# A nanobody against a Rhodomicrobium head-tail joining protein

The starting design is a 119-residue nanobody that sets all three CDR loops against the strands and adjoining loops of its target, a head-tail joining protein from Rhodomicrobium.

Target sequence: MWKGLLDDMTAAVRDTFGQAVTYTRAATGEVFDIVAPFDPAYASVEAGGSIPVTITRPVLDIRIADIGGHEPEQDDTALIGERLYRVIDAEASSSGMIKAHLRKV

Starting nanobody: QVQLQESGGGLVQAGGSLRLSCAASGSISYILRMGWYRQAPGKLRELVAAIILFDRTNYADSVKGRFTISRDNAKNTVYLQMNSLKAEDTAVYYCNAKIIVRGRLEEYWGQGTQVTVSS

Folding the sequences together gives this model.
Amino acid sequence: MWKGLLDDMTAAVRDTFGQAVTYTRAATGEVFDIVAPFDPAYASVEAGGSIPVTITRPVLDIRIADIGGHEPEQDDTALIGERLYRVIDAEASSSGMIKAHLRKV
Amino acid sequence: QVQLQESGGGLVQAGGSLRLSCAASGSISYILRMGWYRQAPGKLRELVAAIILFDRTNYADSVKGRFTISRDNAKNTVYLQMNSLKAEDTAVYYCNAKIIVRGRLEEYWGQGTQVTVSS
Repeated sequence: MWKGLLDDMTAAVRDTFGQAVTYTRAATGEVFDIVAPFDPAYASVEAGGSIPVTITRPVLDIRIADIGGHEPEQDDTALIGERLYRVIDAEASSSGMIKAHLRKV
Repeated sequence: QVQLQESGGGLVQAGGSLRLSCAASGSISYILRMGWYRQAPGKLRELVAAIILFDRTNYADSVKGRFTISRDNAKNTVYLQMNSLKAEDTAVYYCNAKIIVRGRLEEYWGQGTQVTVSS
């Protein structure tokens, strides 16, 4: 029981704190140093055609307020660790959060 | 360390052309964004043109159709071709770059080059 509660708290801390990211807007060059959950192999099911297909892509879960109150846009960049990622798409996640779909540069 | 070297400014008659250059040298992993800002006496510094890593460009409305920014990746150099110059283009032009150096994003400014457009 106490171990299970601790495991739940540890997971919540991981999800809340995420990774350090240097986010740069392509249009303005504005830079944001943020912390956001990063999934380098986010799985999704691609609908369409006759058979659903599972695909994986890096995804960064961004709090819109952390990047100046505007959604991620194509060609924005995220520097995570020493790797540079390009934003290729964005989709709604939860209230105030947007999933930025990334591609390694 | 990274350095920006600007060149190409000077005096030109209205309707004429100039080409500015800005070369980045040093330990560079990526050049995310590179371009030009300008400042006329008594005015705030303003964006003129920028080009990003993915060849997307951004221009001030006042220069669209007259100025063209381009890049030579082999030389880490951007060029600003300024055509149909007007008196209101008179300003000091500053190169600006956002560059990744050994896993860190850093910003650099050039020393500035004067562009003067005479009637």

Numbering runs sequentially along each chain, without an antibody scheme. All structures and binding outcomes here are computed, and none has been checked by experiment.

In CDR1, Y30 and L32 share the target's L84, while R33 reaches the target stretch from A26 to G29. CDR2 lays F54 across target D75, T77, R86 and V105. In CDR3, K98, I100 and L105 cover target T22, V31, L79 and L84. Each trial modifies the baseline, meaning the best design so far, and is compared with it.

## Side chains from the three loops

Trial 1 changes R to E at position 33, F to K at position 54 and K to N at position 98. R33 hydrogen-bonds to the backbone of target A26 and touches T28 and G29, F54 covers its patch around target T77, and K98 meets target V31. The resulting nanobody is predicted to bind far more loosely than the baseline. No reliable pose emerges. Losing the aromatic ring or reversing a charge could be responsible, but the effects cannot be separated.

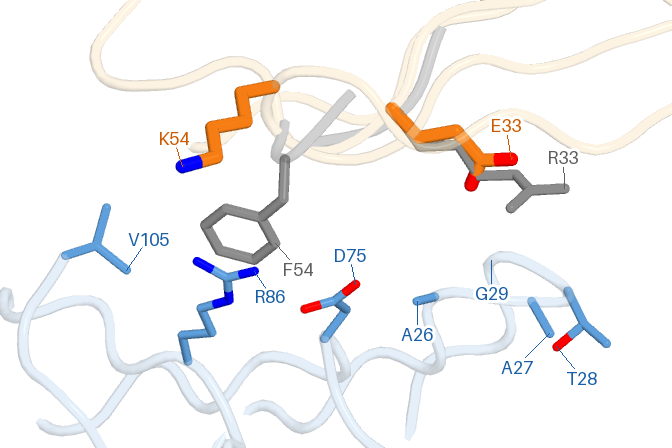
R to E at position 33 and F to K at position 54, laid onto the earlier pose near target A26, G29, D75 and R86, with old side chains gray, new ones orange and target residues blue. Each close-up shows one of several predicted models, with close polar atoms joined by dashes; the discussion ignores those that don't recur across predictions.

Trial 2 changes R to K at position 104, a CDR3 residue that only grazes target L79. The substitution makes the nanobody bind about the same in the prediction. Lysine grazes L79 too, and keeping the charge at a peripheral site probably disturbs little. The baseline retains arginine.

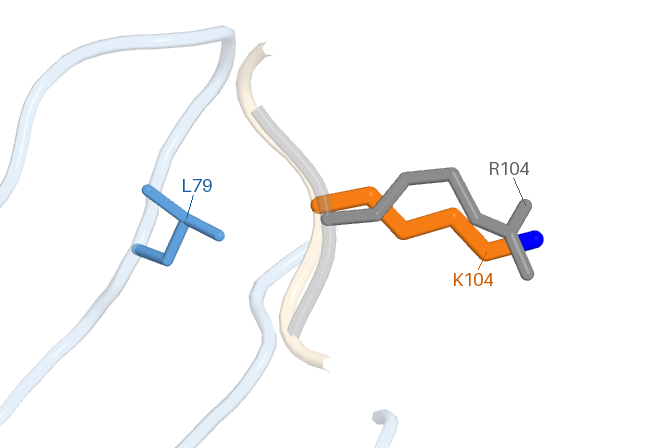
R to K at position 104, beside target L79.

Trial 3 changes R to F at position 33, the residue bonded to the backbone of target A26. The predicted effect is weaker binding. Phenylalanine still meets target T28 and G29 but cannot donate the hydrogen bond, and the binder's L32 loses target T24. Either loss may contribute.

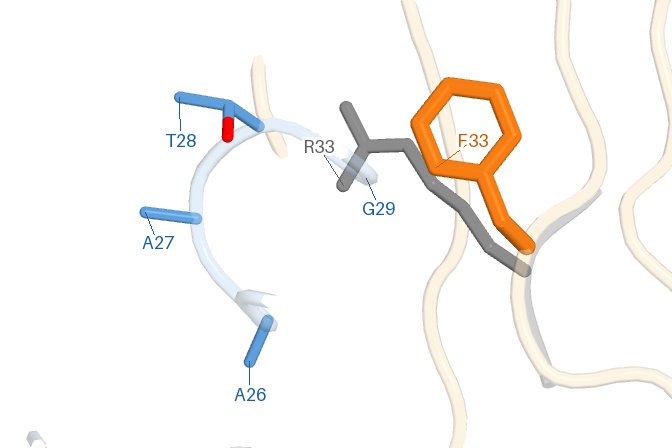
R to F at position 33, beside target A26, T28 and G29.

Trial 4 changes L to K at position 105, where leucine rests against target T22 and V31. Judged against the baseline, the variant's predicted hold is far looser. The model cannot place it with confidence. The methyl groups of threonine and valine suit a nonpolar partner, and probably offer little to repay the partial burial of a charge.

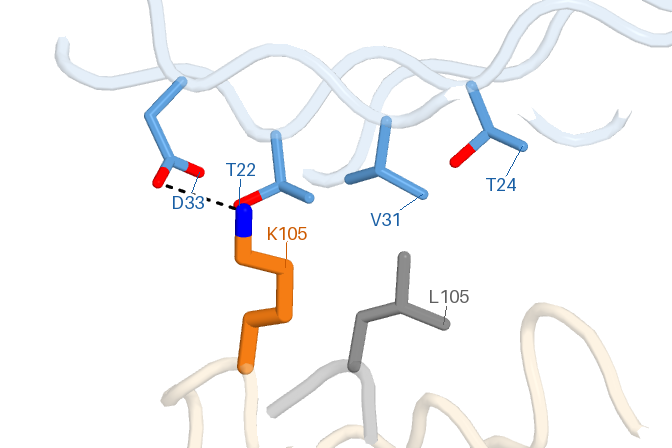
L to K at position 105, near target T22, T24, V31 and D33.

Trial 5 changes L to K at position 32 and F to V at position 54. L32 touches target T24 and L84, and F54 spans target D75, T77, R86 and V105. In predicted binding, the pair falls far short of the baseline. No dependable pose remains. A charge beside a target leucine and a shrunken side chain over a broad patch are both plausible causes.

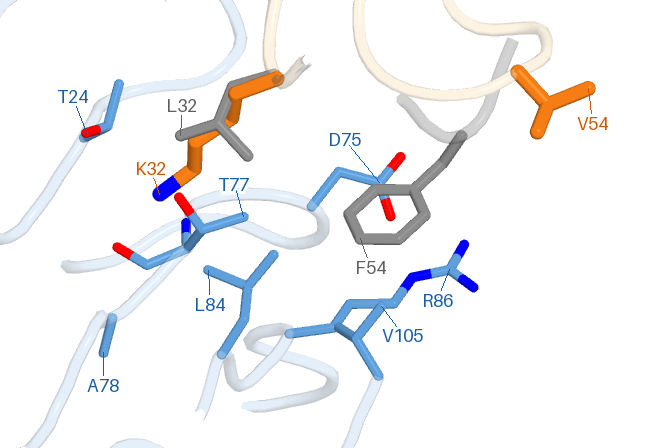
L to K at position 32 and F to V at position 54, laid onto the earlier pose near target T24, L84, T77 and R86.

## Around the target's L79 and its neighboring turn

Trial 6 changes I to V at position 100, where isoleucine touches target L79 and L84. The computed effect on binding is favorable, and this variant becomes the baseline. Valine keeps only L79, but other contacts rearrange. The binder's Y30 and K98 gain hydrogen bonds to the backbones of target L84 and G29 respectively, and its R56 meets target A26. Meanwhile R33 gives up its bond to target A26 and its contact with G29, and K98 leaves target V31. Removing one methyl group may let the surrounding loops settle more comfortably.

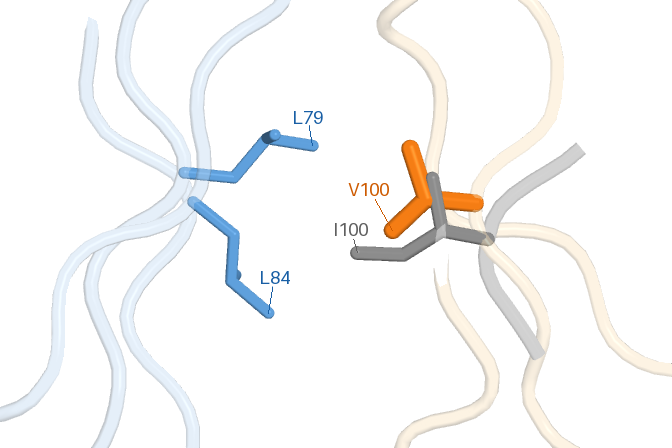
I to V at position 100, beside target L79 and L84.

Trial 7 changes G to M at position 103, where glycine skims target L79, G81 and E82. This nanobody is expected to be a much looser binder than the baseline. Its placement becomes uncertain. Methionine may be too long for a spot so near the target's turn.

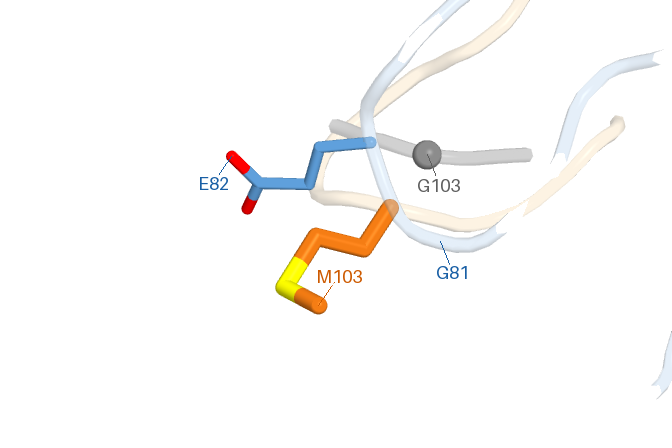
G to M at position 103, near target G81 and E82.

Trial 8 changes F to D at position 54, over the target patch that includes D75, and G to H at position 103, at the edge of the same turn as before. Together they make predicted binding far worse. The model finds no trustworthy pose. Aspartate removes the ring and could repel target D75, while histidine may crowd the turn, so neither can be singled out.

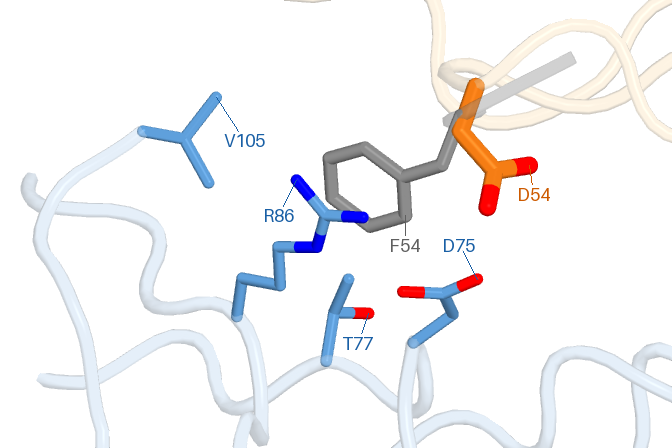
F to D at position 54, laid onto the earlier pose near target D75, T77, R86 and V105.

Trial 9 changes L to I at position 53 and G to S at position 103. L53 lightly contacts target T77 and L84, and G103 skims target L79, G81 and E82. The predicted effect is stronger binding, and both substitutions enter the baseline. I53 stays marginal, near target L84 and V105, whereas S103 sits snugly against target G81 and E82. The binder's R33, I52 and K98 regain target G29, A26 and V31 respectively, although R56 leaves A26 and K98 loses its backbone bond. Serine plausibly fills a gap too small for methionine, but its share of the gain is not isolated.

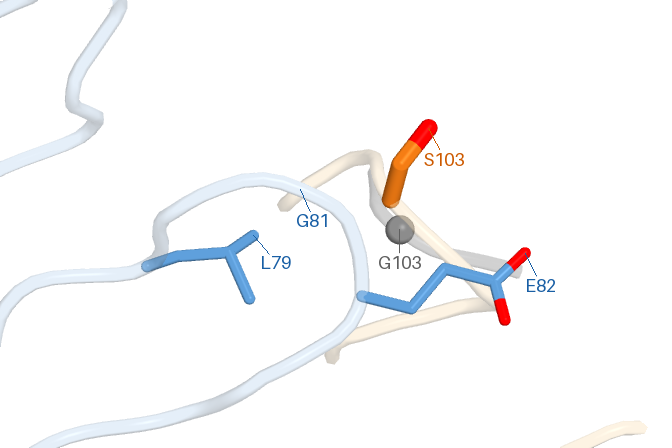
G to S at position 103, beside target L79, G81 and E82.

## The target's A26 loop and the patch around T77

Trial 10 changes L to I at position 32, I to M at position 52 and K to N at position 98. The old residues touch target T24 and L84, target A26, and target V31, respectively. Against the baseline, the variant's modelled hold is firmer, so all three are carried forward. I32 keeps the same partners, and M52 reaches both A26 and G29 of the target, while the binder's R33 loses G29. N98 only brushes target G29 and V31. Flexible methionine may follow this stretch of small residues better than branched isoleucine, though the gain belongs to the set. Asparagine at position 98, also present in trial 1, is evidently tolerable in this company.

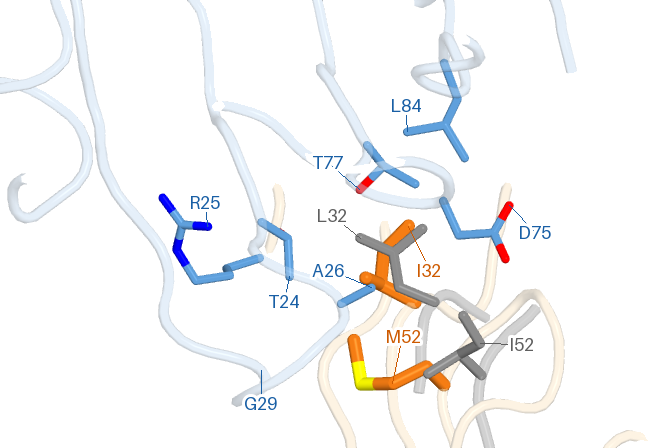
L to I at position 32 and I to M at position 52, near target T24, A26, G29 and L84.

Trial 11 changes F to L at position 54, where the ring now lies over target D75, T77 and R86. The variant greatly underperforms the baseline in predicted binding. Leucine keeps D75 and R86 but misses T77, and the binder's Y30 and R102 lose their packing with target V105 and E82. Hydrophobicity alone seems insufficient. A flat ring can cover threonine and lie along arginine in a way that leucine cannot.

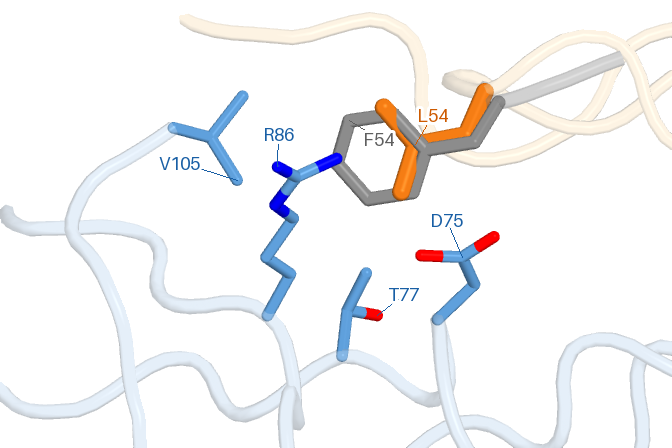
F to L at position 54, among target D75, T77, R86 and V105.

Trial 12 changes Y to R at position 30 and F to K at position 54. Y30 rests on target L84 and V105, and F54 on target D75, T77 and R86. The computed effect on binding is severely detrimental. The nanobody adopts a different pose, with R30 against target G29 and K54 in a salt bridge with target D33. That new ion pair apparently does not replace what the two rings provided.

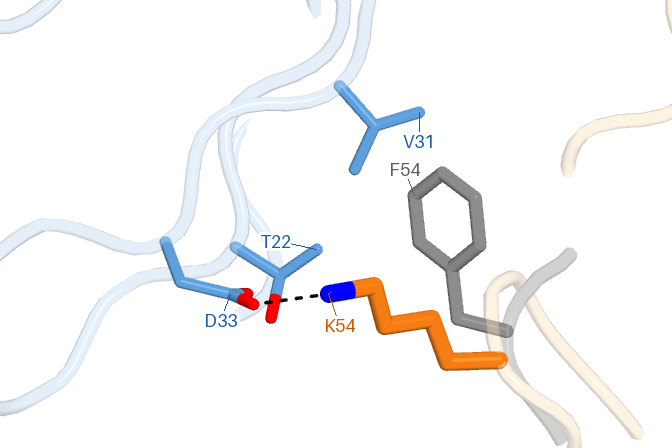
F to K at position 54, with the old binder laid onto the new pose near target T22, V31 and D33.

Trial 13 changes F to W at position 54, over the same target patch, and R to K at position 56, where arginine lies along target A26 and A27. The result is predicted to be a far looser binder than the baseline. The pose shifts, with W54 covering the patch plus target V105, and K56 forming a salt bridge with target D75 but approaching the like charge of R86. The binder's R33 gains contacts with target A26 and G29, while Y30, I32 and M52 lose target V105, T24 and G29 respectively. The larger ring, the charge repulsion or both may outweigh the added contacts.

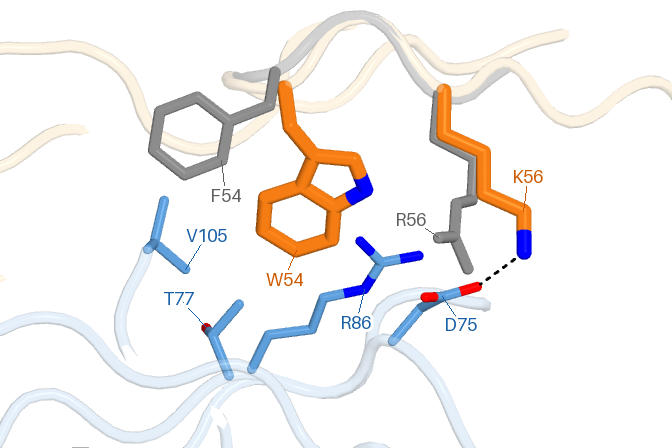
F to W at position 54 and R to K at position 56, with the old binder laid onto the new pose near target D75, T77, R86 and V105.

## The flanks of the interface

Trial 14 changes Y to D at position 30, where tyrosine covers target L84 and V105. This makes the nanobody bind far worse in the prediction. No pose is modelled with confidence. A short, charged side chain is probably a poor partner for two aliphatic residues.

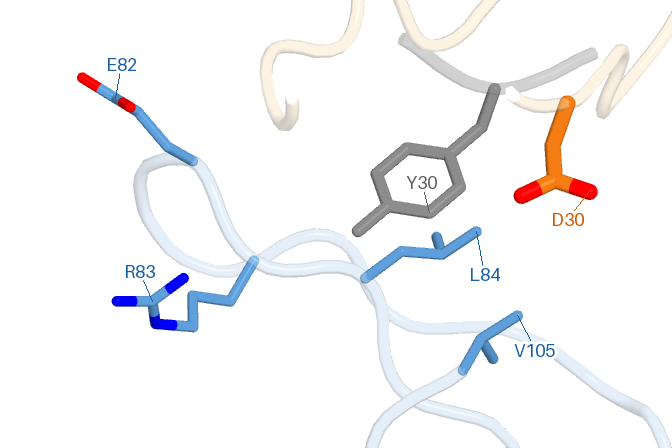
Y to D at position 30, near target E82, R83, L84 and V105.

Trial 15 changes N to W at position 98 and L to S at position 105. N98 brushes target G29 and V31, and L105 sits against target T22 and V31. The expected effect is weaker binding. Tryptophan makes fuller contact with V31, but serine only grazes target T22 and L79. Loss of the leucine is a plausible cause, consistent with trial 4, although tryptophan may also contribute.

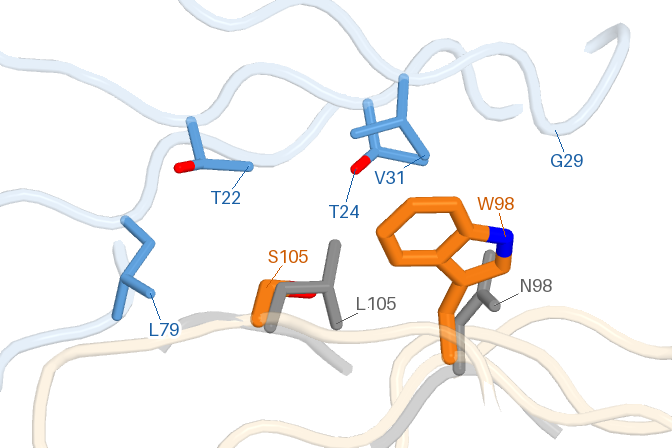
N to W at position 98 and L to S at position 105, near target T22, V31 and L79.

Trial 16 changes R to S at position 56, where arginine runs alongside target A26 and A27. The variant's predicted hold is neither clearly firmer nor looser than the baseline's. Serine hydrogen-bonds to the backbone of target A26, perhaps compensating for the lost packing. Arginine stays in the baseline, though its charge appears dispensable.

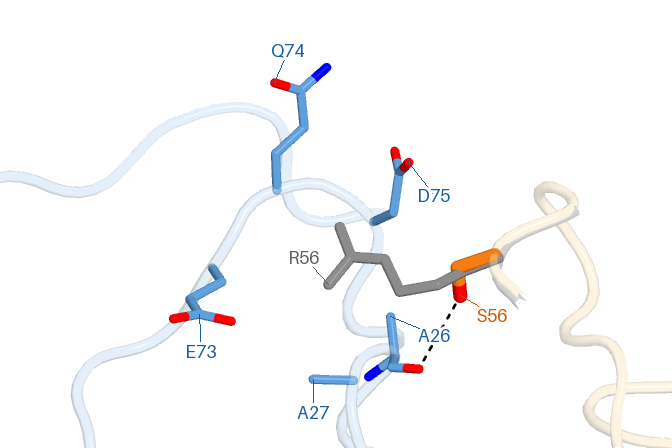
R to S at position 56, near target A26, A27 and Q74.

Trial 17 changes M to N at position 52, V to I at position 100 and S to G at position 103. M52 touches target A26 and G29, V100 target L79, and S103 target G81 and E82. In predicted binding, the set underperforms the baseline. N52 bonds to the backbone of target D75, I100 regains target L84, and G103 makes only faint contacts. The binder's Y30 and R33 gain backbone bonds to target V105 and T28, but R102 loses its packing with target E82. The new hydrogen bonds apparently do not offset the lost fit, though no single substitution can be blamed.

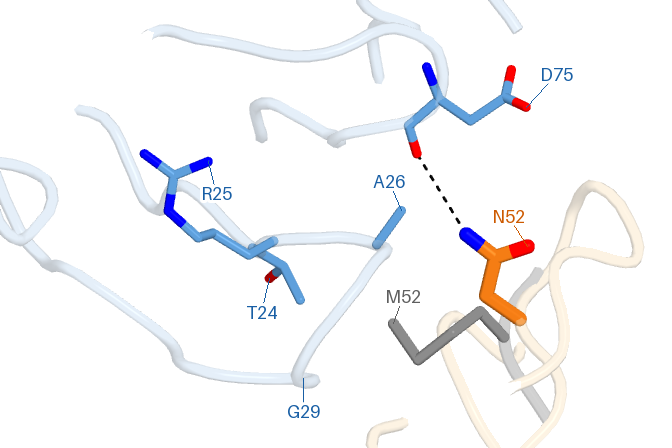
M to N at position 52, near target A26, G29 and D75.

## The assembled interface

The best design is the one from trial 10, carrying I32, M52, I53, N98, V100 and S103. It is predicted to bind far better than the start, with a confidently modelled interface.

Final nanobody: QVQLQESGGGLVQAGGSLRLSCAASGSISYIIRMGWYRQAPGKLRELVAAIMIFDRTNYADSVKGRFTISRDNAKNTVYLQMNSLKAEDTAVYYCNANIVVRSRLEEYWGQGTQVTVSS

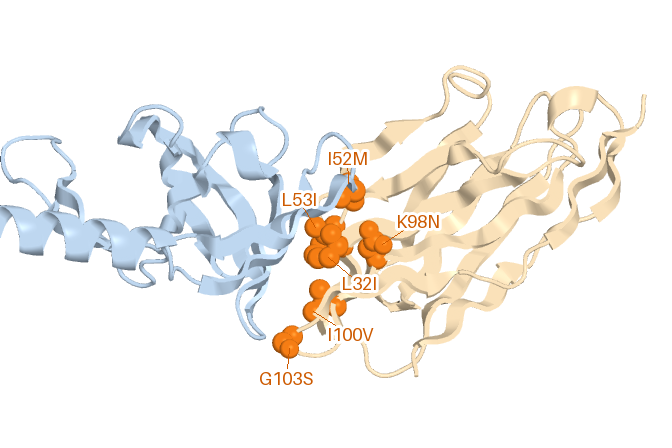
The final complex, with the target pale blue, the binder pale orange and the side chains that differ from the start as orange spheres.

The predictions favor a binder that covers this target with well-fitted, largely nonpolar side chains. The clearest needs are F54 over target D75, T77 and R86, Y30 over target L84 and V105, and L105 against target T22 and V31. Valine is preferred to isoleucine at position 100, beside target L79.

With less certainty, because they arrive alongside other substitutions, the predictions favor an aliphatic residue at position 32 against target T24 and L84, methionine at 52 along target A26 and G29, and a small residue such as serine at 103. Polar support comes from the binder's N58, bonded to the backbone of target A27, and R102, in a salt bridge with target E82. Position 56 accepts serine, and position 104 accepts lysine.

The predictions argue against charges at the nonpolar contacts of positions 30 and 105, bulk at 103, phenylalanine in place of R33, and giving up F54, since every variant lacking it is modelled to bind far worse.